User: How can a small protein grip a site that combines greasy side chains, a polar rim and the exposed edge of a β-strand? The target is the ATP synthase delta chain from Helicobacter.

Target sequence: MIELIVAKYTQALKHALSPEELNQAMEALEALCALYSHPDFLAVIHSPHYPDSLKQEILECFLEDKGGKLHNLLRLLVLHKRLELLPLIYNTLKAQAQREENIYQGYLYSNQELSLEQVQQLAGQVSAHFNITLKLKALHQDKEGVRLVIPDLEVEIAFYKENYFNQLRQHILQAV

Starting minibinder: MHVRLSRRGGRRLARNMRERGDDVDEEVRRYADALAELLGVDDDEDYERIKVIVKLVLIIYKNFSHLL

A model of the two together, with the target as the first chain:
Amino acid sequence: MIELIVAKYTQALKHALSPEELNQAMEALEALCALYSHPDFLAVIHSPHYPDSLKQEILECFLEDKGGKLHNLLRLLVLHKRLELLPLIYNTLKAQAQREENIYQGYLYSNQELSLEQVQQLAGQVSAHFNITLKLKALHQDKEGVRLVIPDLEVEIAFYKENYFNQLRQHILQAV
Amino acid sequence: MHVRLSRRGGRRLARNMRERGDDVDEEVRRYADALAELLGVDDDEDYERIKVIVKLVLIIYKNFSHLL
């Protein structure tokens, strides 16, 4: 399946490139993929009359010194007659990067031992409502109650063993 | 109860909620309106942050109210 082939290339790139190198590669890939909208470029890519070395040279000319390790990817795609997959590889990497930017590590403190199911349920509901991927680690605290901390979002919400709902309600009633 | 949510975290979470195309439900809106009035909030960014806080509070409460 083409999906498995594309996944192999994207995994190889993510393995070979640092996060900063991958960001630079994404910019270069965006520029290369813009060429695929040009009919003259498509005619060259799909033509059996042009050698693979010419196709690679054209793409590398647009890369100049920005490509870095992308030159290796281009060589592999040309060798395997897969140059038409470049836009799919880019779009897959872009989607994966967007999902990873929404991944947050959080901590759920409690004086009581929480089951894996309870922790996963909270993480799932927060993730769904805010369109993020929250990964929660359960930790102990001596104070009775629960505390959610998500450092990269600068979130801290703590409920201590008191009438939590009445405290919120009282704030609202004071406004009325 | 203790609540901290930065302007940056609030913007990120509020934007992500809007991109789902999912409006804040009536319960969240009602509490957020009352809190915004109580706190004298007239800034749209601060109001959006209050809605995020209320939603997070309600999610946590509903999941752990049995421990109260």
């Amino acid at each position: 399946m083409i999906e498995l082939i594309v996944a192999k290339y994207t995994q190889a790139l993510k393995h070979a490139l640092s996060p900063e190198e991958l960001n630079q590669a994404m910019e270069a890939l965006e520029a290369l993929c813009a060429l695929y909208s040009h009919p003259d470029f498509l005619a060259v890519i799909h033509s059996p009359h042009y050698p693979d070395s010419l196709k690679q040279e054209i793409l590398e000319c647009f890369l100049e010194d920005k490509g870095g390790k992308l030159h290796n990817l281009l060589r592999l795609l040309v060798l395997h007659k897969r140059l038409e997959l470049l836009p799919l590889i880019y779009n897959t990497l872009k989607a994966q990067a967007q999902r990873e930017e929404n991944i947050y590590q959080g901590y759920l403190y409690s004086n009581q031992e929480l089951s894996l199911e309870q922790v996963q349920q909270l993480a799932g509901q927060v993730s769904a409502h805010f369109n993020i991927t929250l990964k929660l680690k359960a930790l102990h605290q001596d104070k009775e109650g629960v505390r959610l901390v998500i450092p990269d979002l600068e979130v801290e919400i703590a409920f201590y063993k008191e009438n939590y709902f009445n405290q919120l309600r009282q704030h609202i009633l004071q406004a009325v | 109860m203790h609540v901290r949510l930065s302007r940056r975290g609030g913007r990120r979470l509020a934007r992500n909620m809007r991109e789902r195309g999912d409006d804040v439900d009536e319960e969240v809106r009602r509490y957020a309106d009352a809190l915004a009035e109580l706190l004298g909030v007239d800034d749209d960014e601060d109001y959006e942050r209050i809605k995020v806080i209320v939603k997070l509070v309600l999610i946590i409460y509903k999941n752990f109210s049995h421990l109260l």

Advisor: It has to cover the nonpolar surface while satisfying the hydrogen-bonding groups around it. This binder pairs a short strand with the target's strand and lays helices across the neighboring surface. All structures and binding effects here are computed, not measured. Residues numbered above 100 belong to the target, and lower numbers to the binder.

User: In the binder's first helix, Leu13 rests against the target's Phe130, Ile132 and Leu153. What does L13N do?

Advisor: Predicted affinity decreases sharply, and no reliable binding pose emerges. A polar amide is probably a poor substitute for leucine among these hydrophobic side chains.

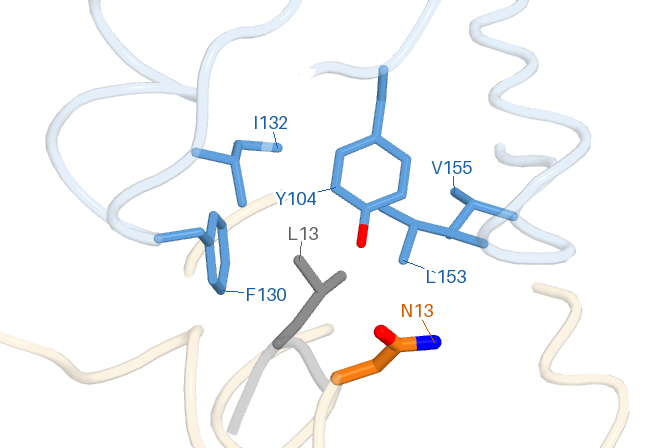
L13N overlaid on the earlier pose near Phe130, Ile132 and Leu153, with the old side chain gray, the new one orange and target residues blue. Only one of the repeated predictions is pictured each time, with dashes for its possible hydrogen bonds; the description keeps to bonds found in a majority of the models.

User: Asn16, a turn along, hydrogen-bonds to the backbone of Phe130. What about N16S?

Advisor: Predicted affinity is essentially unchanged. Serine keeps that bond and also touches Phe130, so the smaller side chain seems an adequate replacement. The starting sequence remains the working design.

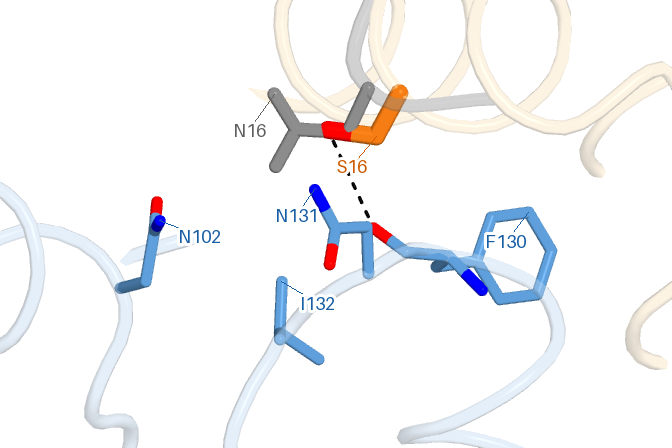
N16S beside the target's Phe130 and Asn131.

User: Its neighbor Met17 lies against Phe130. How does M17F fare?

Advisor: It comes out ahead in the prediction and becomes the working design. Phe17 contacts His129, while Asn16 trades its backbone bond for contact with Asn131. A broad, rigid ring may suit this aromatic patch better than flexible methionine.

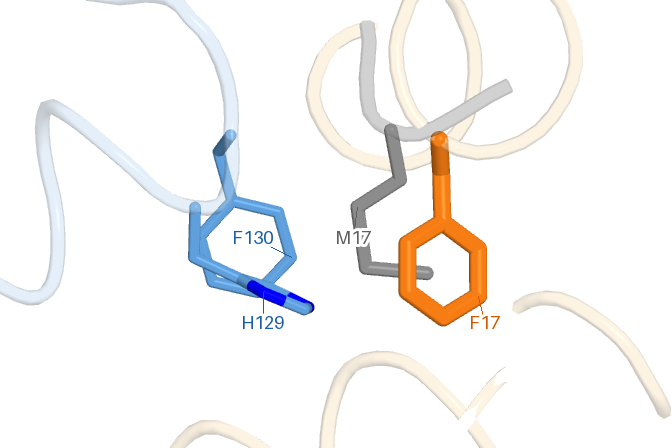
M17F with the target's His129 and Phe130.

User: Asp22, in a loop, has no consistent contact with the target. And D22I?

Advisor: Predicted affinity is lower. Ile22 only grazes His129, and Phe17 loses its contact with that residue. The mutation may unsettle the loop while burying little surface in return.

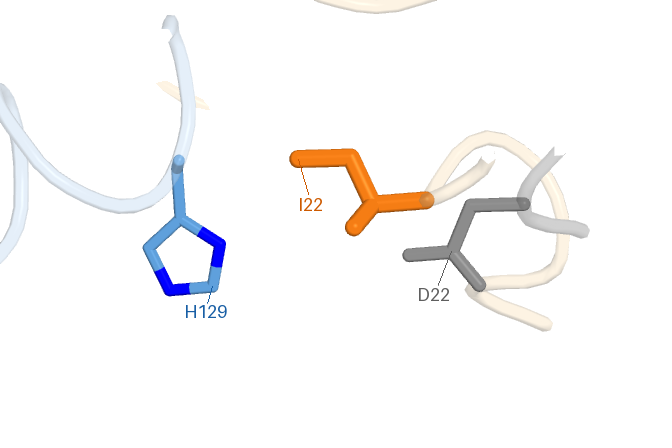
D22I near the target's His129.

User: Phe17 sits against His129 in the working design. What happens with F17R?

Advisor: This variant is expected to be a weaker binder, so phenylalanine stays. Arginine still reaches His129, but Asn16 loses contact with Asn131. A flexible, charged chain probably covers the patch less well than a ring.

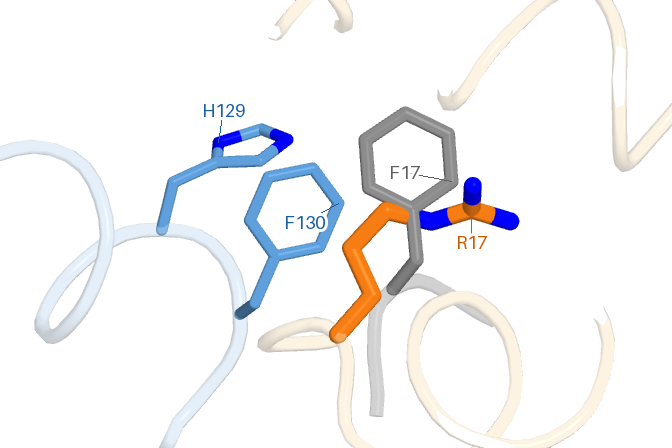
F17R next to the target's His129 and Phe130.

User: On the binder's strand, His2 touches Glu156 and forms a backbone hydrogen bond with Ala158. Does H2F matter?

Advisor: Predicted affinity holds about level, and histidine stays. Phenylalanine keeps both interactions, which suggests that the backbone matters more here than the type of ring.

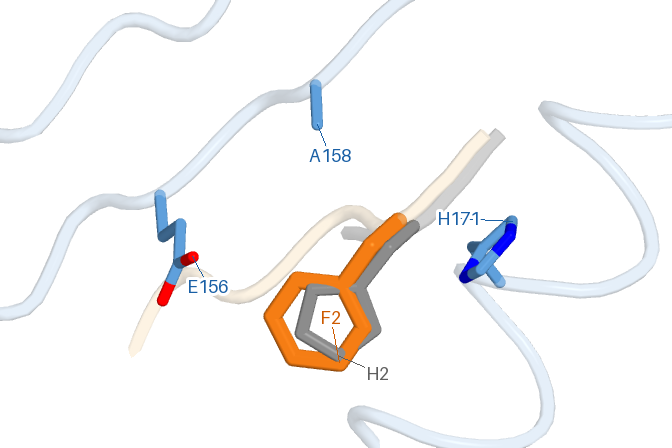
H2F alongside the target's Glu156 and Ala158.

User: Gly9, in the first helix, just brushes Leu153. What does G9H bring?

Advisor: It comes out behind in the prediction. His9 touches Leu153 and Glu154 and bonds to the Asp152 backbone. However, Ser6 loses its hydrogen bonds to Glu154, and Arg8 loses its own bond to Asp152. The added bulk appears to displace existing interactions at the end of the strand pairing.

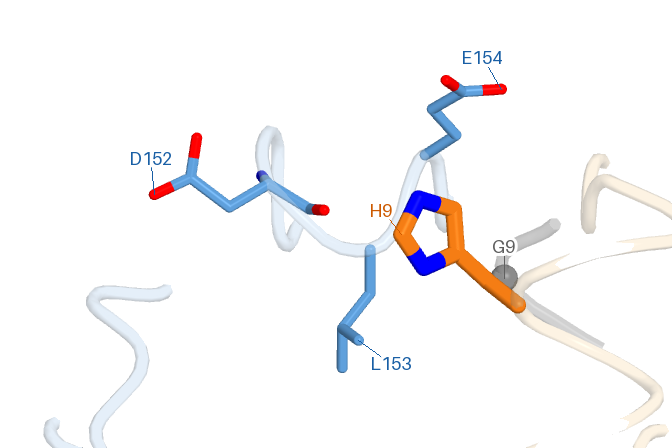
G9H by the target's Asp152, Leu153 and Glu154.

User: Asn16 now leans on Asn131. How about N16G?

Advisor: Predicted affinity increases, and this becomes the working design. Gly16 has only glancing contact with the target, but Glu19 and Arg20 gain hydrogen bonds to Asn131, and Arg20 settles against Ala128. The Arg12 bond to Tyr104 and the Phe17 contact with His129 are lost. Glycine usually destabilizes a helix, yet here removing the side chain may let neighboring residues fit more closely.

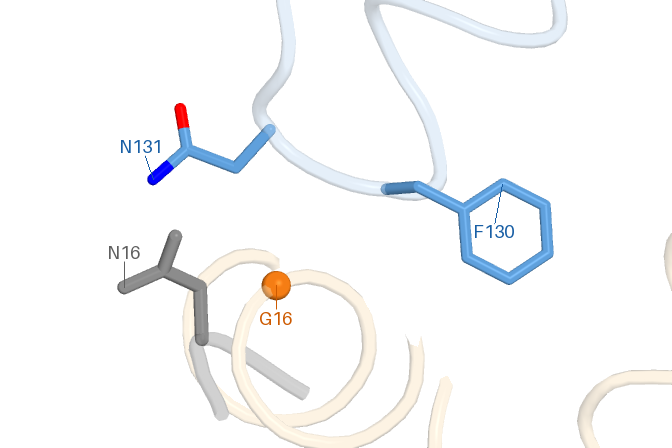
N16G facing the target's Phe130 and Asn131.

User: Arg4 pairs with Glu156 through a backbone hydrogen bond. What is the effect of R4K?

Advisor: There is no clear change in predicted affinity, and arginine stays. Lysine preserves both the backbone bond and the positive charge, which probably explains the tolerance.

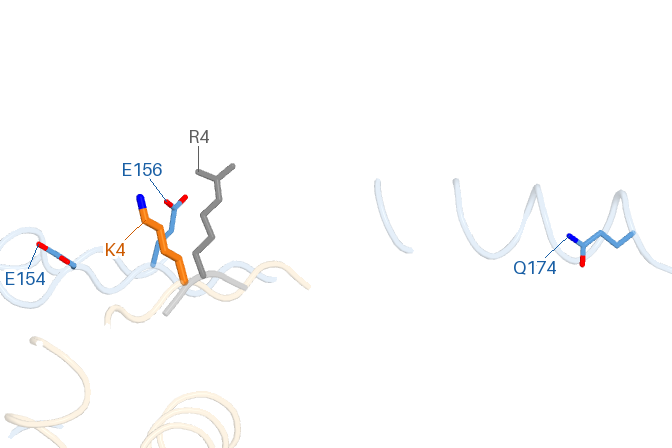
R4K near the target's Glu154 and Glu156.

User: Leu13 contacts Phe130 and Leu153 in the working design. What about L13K?

Advisor: The variant falls far behind in the prediction, with no dependable pose. Lysine has a long hydrocarbon stem, but its charged tip is probably costly to bury. As with asparagine, this patch seems to reject a polar group.

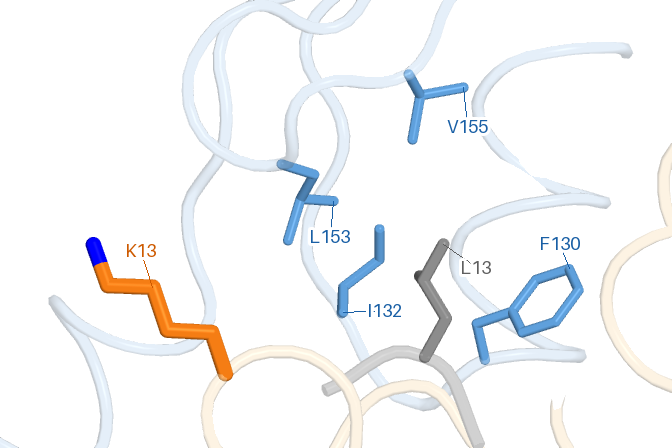
L13K overlaid on the earlier pose near Phe130, Ile132 and Leu153.

User: Gly16 lightly touches His129, Phe130 and Asn131. How does G16W do?

Advisor: Predicted affinity is much lower. Tryptophan contacts His129 and Phe130 and bonds to the His129 backbone. Meanwhile Arg12 and Glu19 lose hydrogen bonds to Asn131, and Phe17 comes off Phe130. The large ring likely makes its contacts at its neighbors' expense.

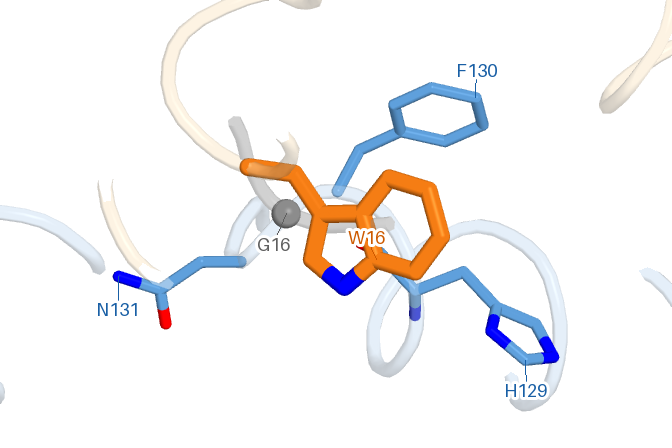
G16W with the target's His129, Phe130 and Asn131.

User: And G16L, replacing the same lightly touching glycine?

Advisor: It is expected to be a much weaker binder, and the model cannot place it confidently. Space seems limited here: asparagine and serine are tolerated and glycine does best, while bulky hydrophobic groups probably crowd the interface. Gly16 stays.

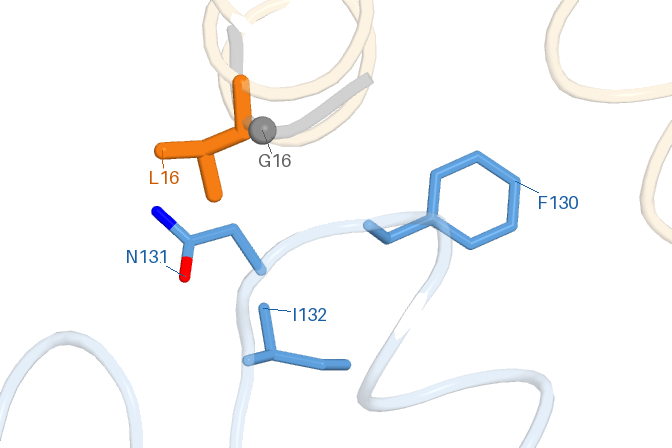
G16L overlaid on the earlier pose by Phe130 and Asn131.

User: Leu5, on the strand, skims Leu153, Glu154 and Val155. What follows from L5K?

Advisor: Predicted affinity decreases steeply. Lys5 forms a backbone bond with Glu154, but Ser6 loses its own, and Arg20 loses its bond to Asn131. A charge near Leu153 and Val155 may distort the strand pairing.

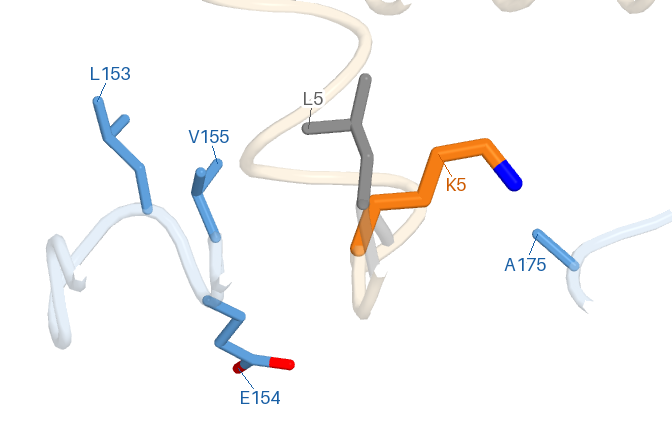
L5K beside the target's Leu153, Glu154 and Val155.

User: The binder's C-terminal Leu68 lies against Gly145 and Phe159. What does L68F change?

Advisor: Predicted affinity is about the same, so leucine stays. Phenylalanine touches Val146, Phe159 and Tyr164. The chain end may be flexible enough to accommodate either hydrophobic residue.

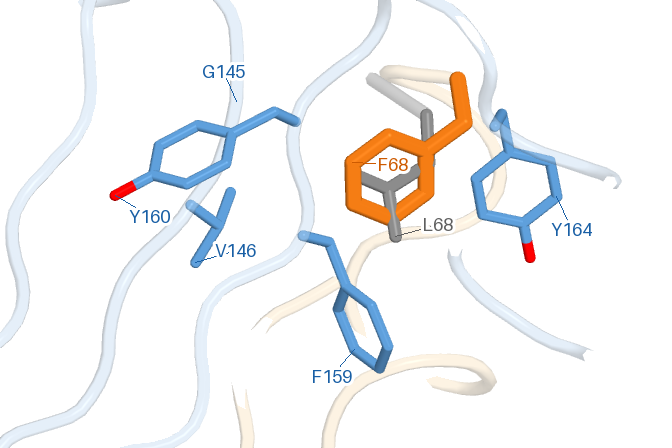
L68F among the target's Val146, Phe159 and Tyr164.

User: Leu5 still makes only light contact with Leu153, Glu154 and Val155. How does L5V compare?

Advisor: Predicted affinity is higher, making this the working design. Val5 nestles against Val155, and Ile59 in the third helix gains contact with Gln125. Valine is nonpolar, unlike lysine, and its β-branched shape favors strands more than leucine's does, which may steady the pairing.

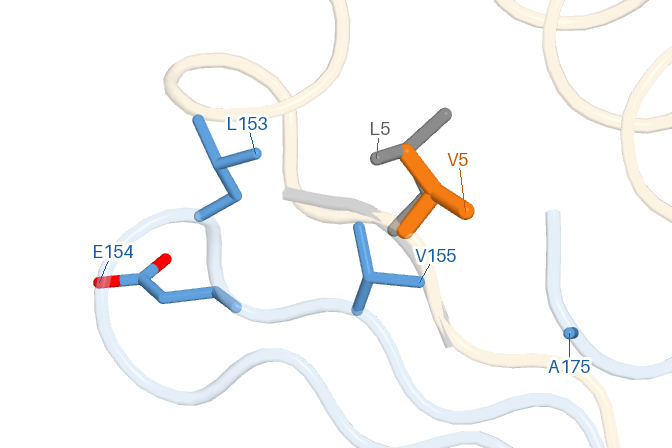
L5V near the target's Leu153 and Val155.

User: With Val5 in place, His2 makes its backbone bond to Ala158. What does H2F do in this setting?

Advisor: The two come out roughly even in the prediction, and histidine stays. Phe2 keeps the bond and adds contact with Glu156, apparently to little effect.

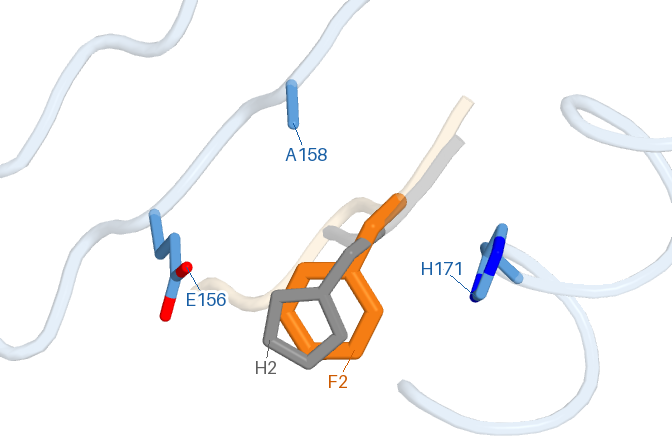
H2F in the Val5 design, with the target's Glu156 and Ala158.

User: Which design is best overall?

Advisor: The one carrying M17F, N16G and L5V. It is expected to be a much stronger binder than the start, and its interface is modelled with confidence.

Final sequence: MHVRVSRRGGRRLARGFRERGDDVDEEVRRYADALAELLGVDDDEDYERIKVIVKLVLIIYKNFSHLL

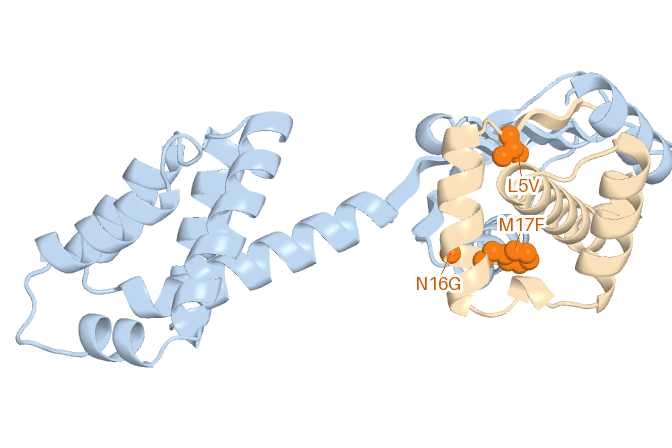
The whole final complex, with the target pale blue, the binder pale orange and side chains that differ from the start as orange spheres.

User: So what does this target want from a binder?

Advisor: The predictions favor a strand whose backbone, at binder positions 2, 4 and 6, pairs with the target's Ala158, Glu156 and Glu154. Conservative side-chain changes are tolerated at 2 and 4, while position 5 prefers a compact, β-branched nonpolar residue against Val155.

In the first helix, they favor hydrophobic leucine at 13 and an aromatic ring at 17, both against Phe130, with glycine at 9 and 16. Arg8, Arg12, Arg15, Glu19 and Arg20 supply salt bridges and hydrogen bonds around the rim.

The third helix provides a broad hydrophobic face, with Leu56, Val57, Ile60 and Phe64 covering target residues such as Leu122, Val126, Ile157 and Phe159. These positions are not varied, so their importance is inferred from the modelled structure.

The things to avoid are polar or charged residues at 13, positive charge at 5 or 17, bulk at 9 or 16, and a hydrophobic replacement for Asp22. A new contact can cost more than it gains when it displaces its neighbors.